# Nanobody variants against Vagococcus ribose-5-phosphate isomerase A

Target, ribose-5-phosphate isomerase A from Vagococcus: MKLIDVTNSYIDLVQRQLDNTDTRFMKVYTLGKSTVLYSEAPTHCEIVIKNDYRKVKRNEIDLVIERLLPKDATAEQYSMIEMPHLVTISMPKAPH

Starting nanobody, numbered sequentially along the chain: EVQLVESGGGLVQPGGSLRLSCAASGFTFSDYYMSWVRQAPGKGLEWVATILASGIFRDYVDSVKGRFTISRDNAKKSLYLQMNSLRAEDTAVYYCAKDGFNSGQFDYRGQGTLVTVSS

The two are predicted to dock like this:
């Protein structure tokens, strides 16, 4: 199971995210039938995993944490909200 | 200080519609996920819906999916819940919540707005 960068297919969604939040840049991936959005803001990074048809699977969550967060990230360093069709993961950036 | 003020509740017949509103102040509204939660008589709090900060992504508890629509207006610092095809089991006090990042913990501080679905 593999993250595939599809950001160029989602330019309008990316632009709306940039316009409506303090997001500085964003990448969009597919992961099987799920969509994964990675975004960076000045104070944190955020991952959104979305599947309109089923619950987001544990192995999808584990893979995006492994691939998109720093390798040394621990569960104490990020917060996660699990909804039936969305999972959000947020990690603060180190202060200056 | 964080303030959340709910409105729009009332008495409706089954199959009817209501639109709930929540006015927010005391925080940067556009930075936060927002949720609706509800408490039926004699029951605990139930999560109903969440909308992410940009307003693009949203999710719902299965029992309301297809009937309820959560939305937000970041310029007006307002959260909304359009409730269609109301059922008796939707009877509850509805609260607007500012999401924390901890699962199962919601920052709700308003009085709520009562929705009664009855013949």
């Amino acid at each position: 199971m593999k993250l595939i960068d599809v950001t160029n297919s989602y330019i309008d969604l990316v632009q709306r995210q940039l316009d409506n939040t303090d997001t500085r840049f964003m990448k969009v991936y597919t992961l099987g039938k799920s969509t994964v959005l990675y975004s960076e803001a000045p104070t944190h990074c955020e991952i959104v995993i979305k599947n309109d048809y089923r619950k987001v699977k544990r192995n999808e969550i584990d893979l995006v944490i492994e691939r998109l967060l720093p390798k040394d990230a621990t569960a104490e360093q990020y917060s996660m909200i699990e909804m039936p069709h969305l999972v959000t993961i947020s990690m603060p950036k180190a202060p200056h | 200080e964080v303030q959340l003020v709910e409105s729009g509740g009332g008495l409706v017949q089954p199959g009817g519609s209501l639109r709930l509103s929540c006015a927010a102040s005391g925080f940067t509204f556009s930075d936060y996920y927002m949720s609706w939660v509800r408490q039926a008589p004699g029951k605990g709090l139930e999560w109903v819906a969440t909308i992410l900060a940009s307003g693009i992504f949203r999710d719902y508890v299965d029992s309301v999916k297809g009937r309820f629509t959560i939305s937000r207006d970041n310029a007006k610092k307002s959260l909304y819940l359009q409730m269609n095809s109301l059922r008796a089991e939707d009877t509850a006090v509805y609260y607007c919540a500012k999401d924390g990042f901890n699962s199962g913990q919601f920052d709700y501080r308003g009085q709520g707005t009562l929705v009664t679905v009855s013949s």

All structures and binding outcomes here are computer predictions, not measurements.

## Trial 1: Y33L

In the Y33L variant, predicted binding is far weaker than in the starting design, the first baseline. In the binder's CDR1, Tyr33 hydrogen-bonds to target Glu46 and rests against Glu46, Ile81 and Thr88. With leucine, no reliable pose emerges, plausibly because both the ring and its hydroxyl are gone.

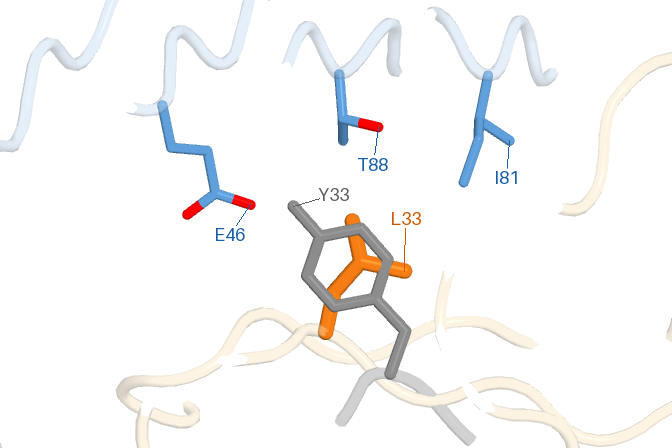
Y33L beside target Glu46, Ile81 and Thr88, with the old side chain gray, the new one orange and target residues blue. Here and below, any dashes link polar atoms that lie close in one sampled model; the description keeps to bonds found in a majority of the models.

## Trial 2: D59L

D59L likely makes the nanobody a much looser binder than the baseline. In CDR2, Asp59 lies along the target stretch from Met83 to Leu86, hydrogen-bonding to the His85 side chain and the backbone of His85 and Leu86. A leucine side chain cannot form these bonds, which may be why the variant cannot be placed with confidence.

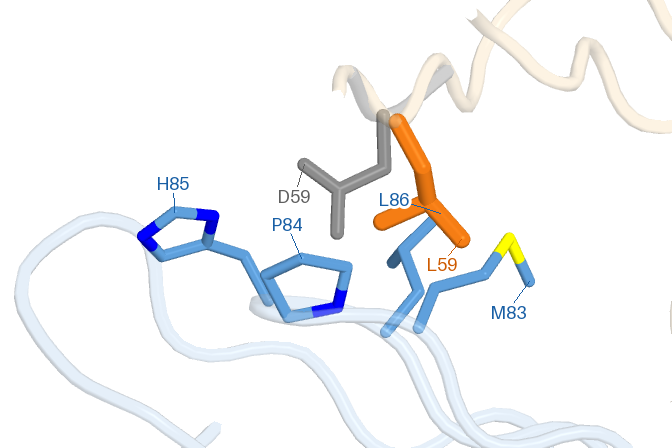
D59L laid onto the earlier design's pose, with target Met83, Pro84, His85 and Leu86.

## Trial 3: F101R

The predicted affinity of F101R comes out far ahead of the baseline. In CDR3, Phe101 only grazes target Ile81. Arginine forms a salt bridge with target Glu46, hydrogen-bonds to His44 and contacts His44 and Ser90, suggesting that a long cationic side chain suits this polar patch. Elsewhere, binder Ile56 gains contact with target Gln17, while binder Asp59 loses its bond to the target's His85 side chain. F101R joins the baseline.

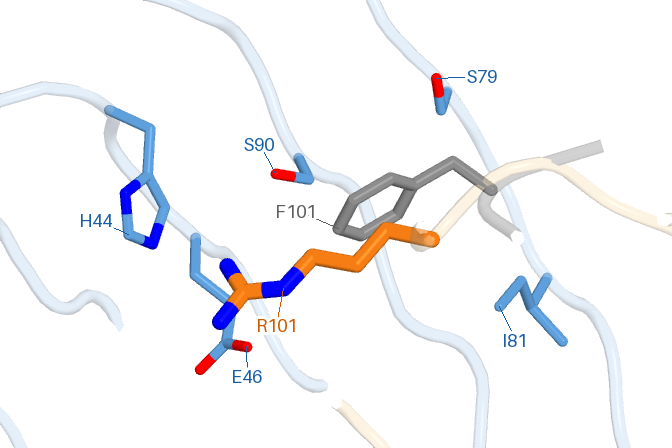
F101R with target His44, Glu46, Ser79, Ile81 and Ser90.

## Trial 4: Y33I

The prediction for Y33I is strongly affinity-reducing. Of the tyrosine's target partners, isoleucine keeps only Thr88, probably being too short to span the site, and it has no hydroxyl for Glu46. Among other shifts, binder Leu52 leaves target Thr88, and binder Asp59 loses its bond to the backbone of target Leu86.

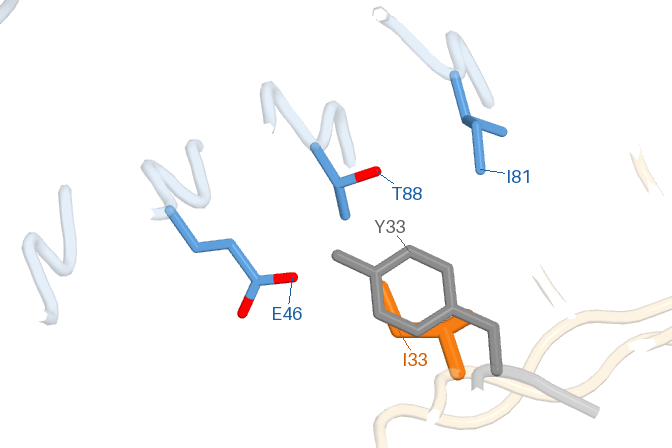
Y33I with target Glu46, Ile81 and Thr88.

## Trial 5: G104L

G104L is logged as likely tighter than the baseline. Gly104 in CDR3 has no lasting contact with the target, whereas leucine settles against target Ile81 and Met83. Covering these nonpolar strand residues plausibly supplies the gain. Binder Ile56 also picks up target Leu13, and binder Phe57 picks up target Met26. The baseline now carries F101R and G104L.

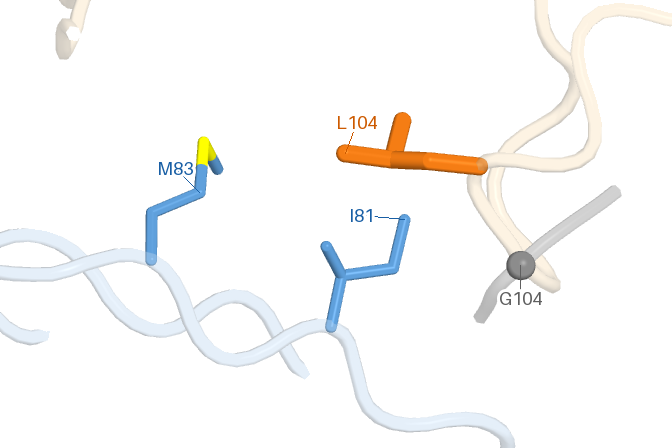
G104L with target Ile81 and Met83.

## Trial 6: Y33P

Y33P is predicted to be highly unfavorable for binding. Proline still touches target Ile81, but gives up Thr88 and Glu46, including the hydrogen bond. The losses extend beyond the mutation: binder Ser54 no longer rests on target Gln17, binder Phe57 leaves target Met26, and framework Asn74 loses a hydrogen bond to the backbone of target Asn20.

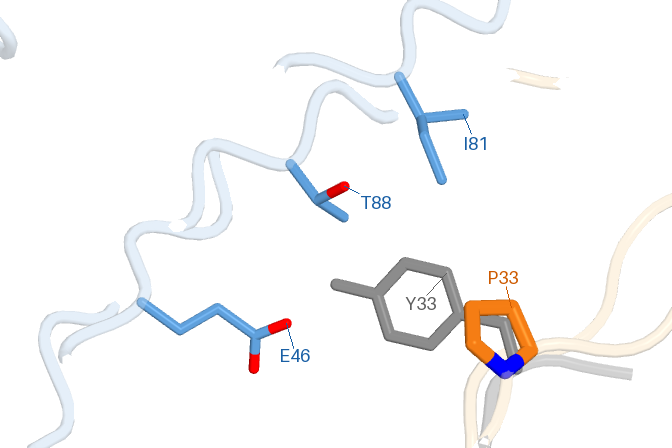
Y33P with target Glu46, Ile81 and Thr88.

## Trial 7: L52A

In the L52A variant, modelled binding is far weaker than in the baseline. Leu52 in CDR2 sits on the target's strands at Val48, Leu86 and Thr88. Alanine yields no dependable pose, and its methyl group is presumably too small to cover this largely nonpolar surface.

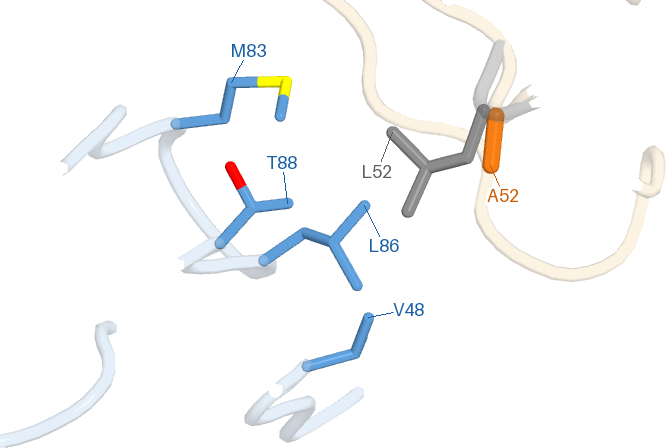
L52A laid onto the earlier design's pose, with target Val48, Met83, Leu86 and Thr88.

## Trial 8: F57I

F57I likely loosens binding relative to the baseline. In CDR2, Phe57 reaches target Leu13, Met26, Leu37, Lys50 and Leu86, a mostly hydrophobic group. Isoleucine retains only Lys50 and Leu86, although the smaller footprint need not be the cause.

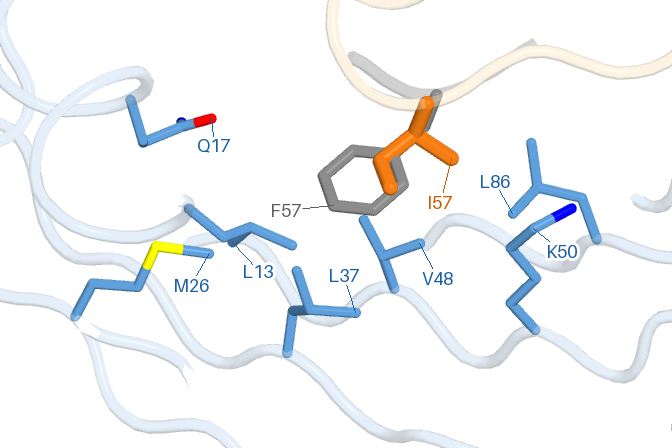
F57I with target residues including Leu13, Met26, Leu37, Lys50 and Leu86.

## Trial 9: S54L

The computed affinity of S54L falls far behind the baseline. Ser54 in CDR2 hydrogen-bonds to Gln17 on a target helix. Leucine still touches Gln17 but cannot bond to it, which suggests that the small hydroxyl matters. Binder Ile56, Phe57 and Asn74 also lose their respective interactions with target Gln17, Met26 and Asn20.

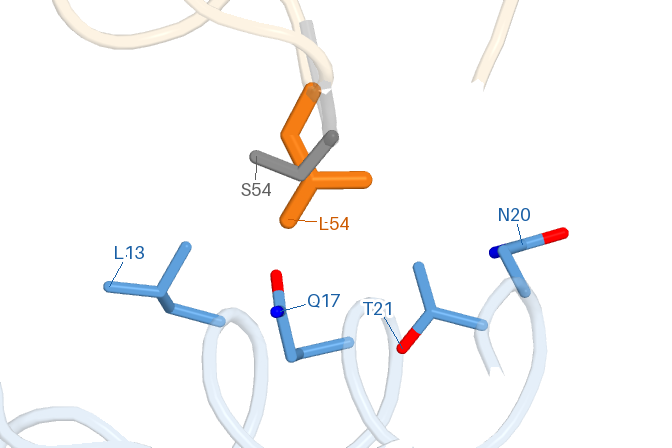
S54L with target Leu13, Gln17, Asn20 and Thr21.

## Trial 10: L52W

L52W is annotated as sharply reducing predicted affinity. Leucine fits against target Val48, Leu86 and Thr88, but tryptophan leaves the binder without a convincing placement. The indole is probably too bulky. Taken with the alanine result, this points to a site that needs a medium-sized side chain.

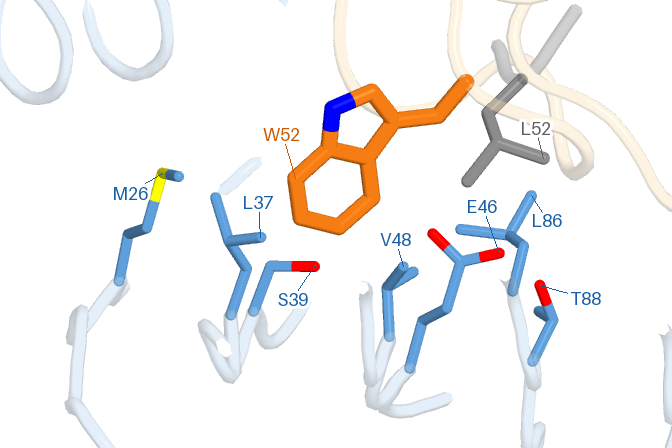
L52W with target residues including Val48, Leu86 and Thr88.

## Trial 11: Y33Q

Y33Q goes down as likely much looser than the baseline, and no trustworthy pose is found. Glutamine could in principle hydrogen-bond to target Glu46, but it lacks the flat ring that tyrosine presents to target Ile81 and Thr88. Polarity alone appears insufficient here.

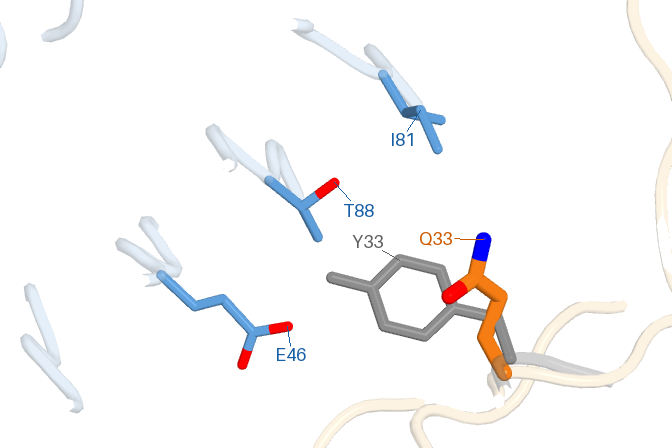
Y33Q laid onto the earlier design's pose, with target Glu46, Ile81 and Thr88.

## Trial 12: F57M

F57M is predicted to be roughly neutral for binding. Methionine keeps target Leu37, Lys50 and Leu86, drops Leu13 and Met26, and adds Val48. Framework Lys65 also stops leaning on target His85. A flexible nonpolar chain seems able to stand in for the ring, but the baseline keeps Phe57.

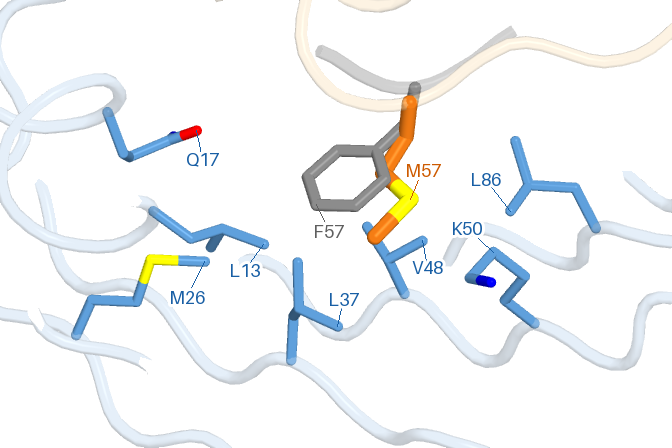
F57M with target residues including Leu37, Val48, Lys50 and Leu86.

## Trial 13: L104K

In the L104K variant, binding is expected to be weaker than in the baseline. Lysine loses the leucine's hold on target Ile81 and Met83 and finds no stable partner, consistent with a charge being ill suited to that nonpolar patch. Binder Arg101 gains a backbone hydrogen bond with target Ser79, while binder Phe57 loses target Met26.

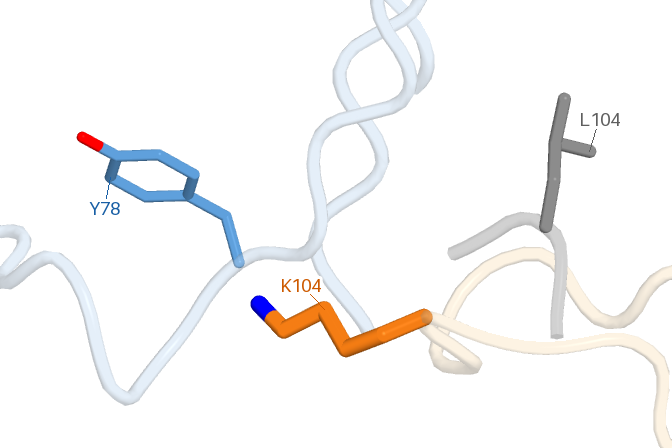
L104K, with the old binder laid onto the new pose and target Tyr78 drawn.

## Trial 14: I56A

I56A likely makes the nanobody a looser binder than the baseline. Ile56 in CDR2 lies against Leu13, Arg16 and Gln17 of the target helix. Alanine merely brushes Leu13 and Gln17, so nonpolar bulk appears useful here. Binder Ser54 also loses its packing with target Gln17, and binder Phe57 and Asn74 part from target Met26 and Asn20, respectively.

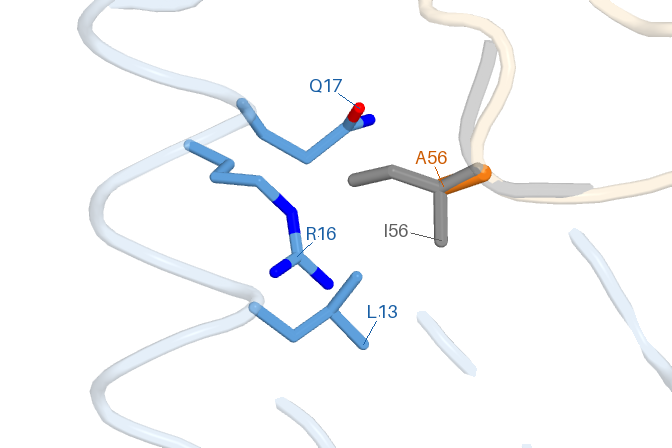
I56A with target Leu13, Arg16 and Gln17.

## Trial 15: F57V

The predicted affinity of F57V comes out about even with the baseline, which keeps Phe57. Of the ring's target partners, valine holds only Leu86. It touches less than isoleucine does yet fares better, so the contacts do not explain the ranking at this position.

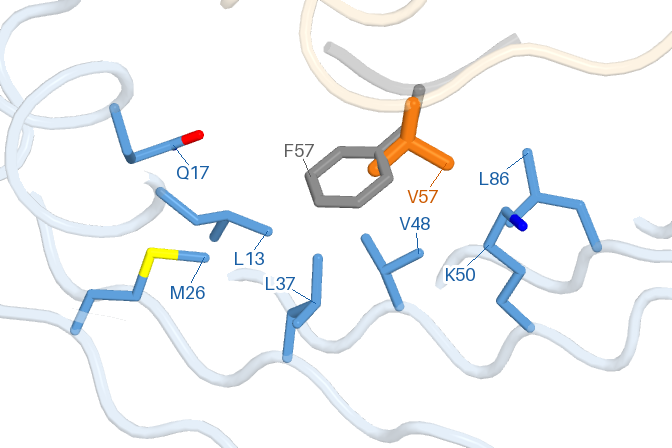
F57V with target residues including Leu13, Met26, Leu37, Lys50 and Leu86.

## Trial 16: G100M

The prediction for G100M is affinity-reducing. Gly100 in CDR3 just skims target Ile81, and methionine makes no persistent contact. Binder Arg101 gains a backbone hydrogen bond with target Ser79, and binder Phe57 loses target Met26. The loop may depend on glycine's flexibility, but the contacts leave the cause unclear.

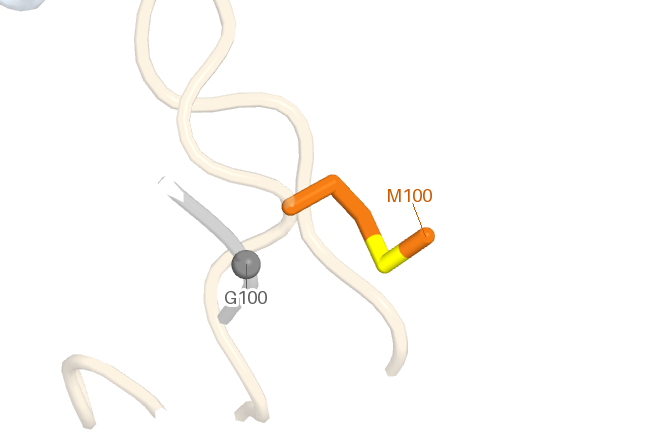
G100M, with no target residue close enough to be drawn.

## The F101R and G104L design

The best design overall carries F101R and G104L. It is predicted to bind far better than the starting nanobody, and its interface is modelled with confidence.

Final sequence: EVQLVESGGGLVQPGGSLRLSCAASGFTFSDYYMSWVRQAPGKGLEWVATILASGIFRDYVDSVKGRFTISRDNAKKSLYLQMNSLRAEDTAVYYCAKDGRNSLQFDYRGQGTLVTVSS

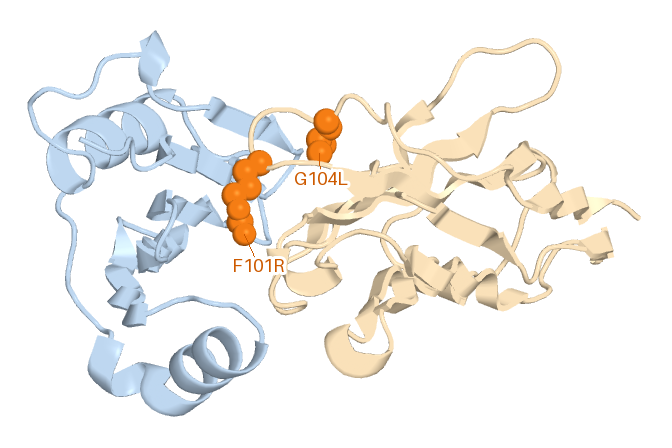
The whole final complex, with the target pale blue, the binder pale orange and the Arg101 and Leu104 side chains as orange spheres.

## What this target wants from a binder

The predictions favor an interface built on binder Tyr33, Leu52, Ser54 and Asp59. Tyr33 offers both a ring and a hydroxyl near target Glu46, and Leu52 is a medium-sized hydrophobe over target Val48, Leu86 and Thr88. Ser54 gives target Gln17 a small polar partner, while Asp59 accepts hydrogen bonds from the target backbone at His85 and Leu86.

They also favor arginine at binder position 101, facing target Glu46 and His44, leucine at 104, covering target Ile81 and Met83, and isoleucine at 56, against the target helix. Binder position 57 is more tolerant, with phenylalanine, methionine and valine about equal, although isoleucine falls behind.

The binder changes to avoid most, by these predictions, are replacing Tyr33, making Leu52 much smaller or larger, and trading the hydrogen bonds of Ser54 or Asp59 for leucine. Lysine at 104, alanine at 56 and methionine in place of Gly100 carry smaller but clear predicted costs.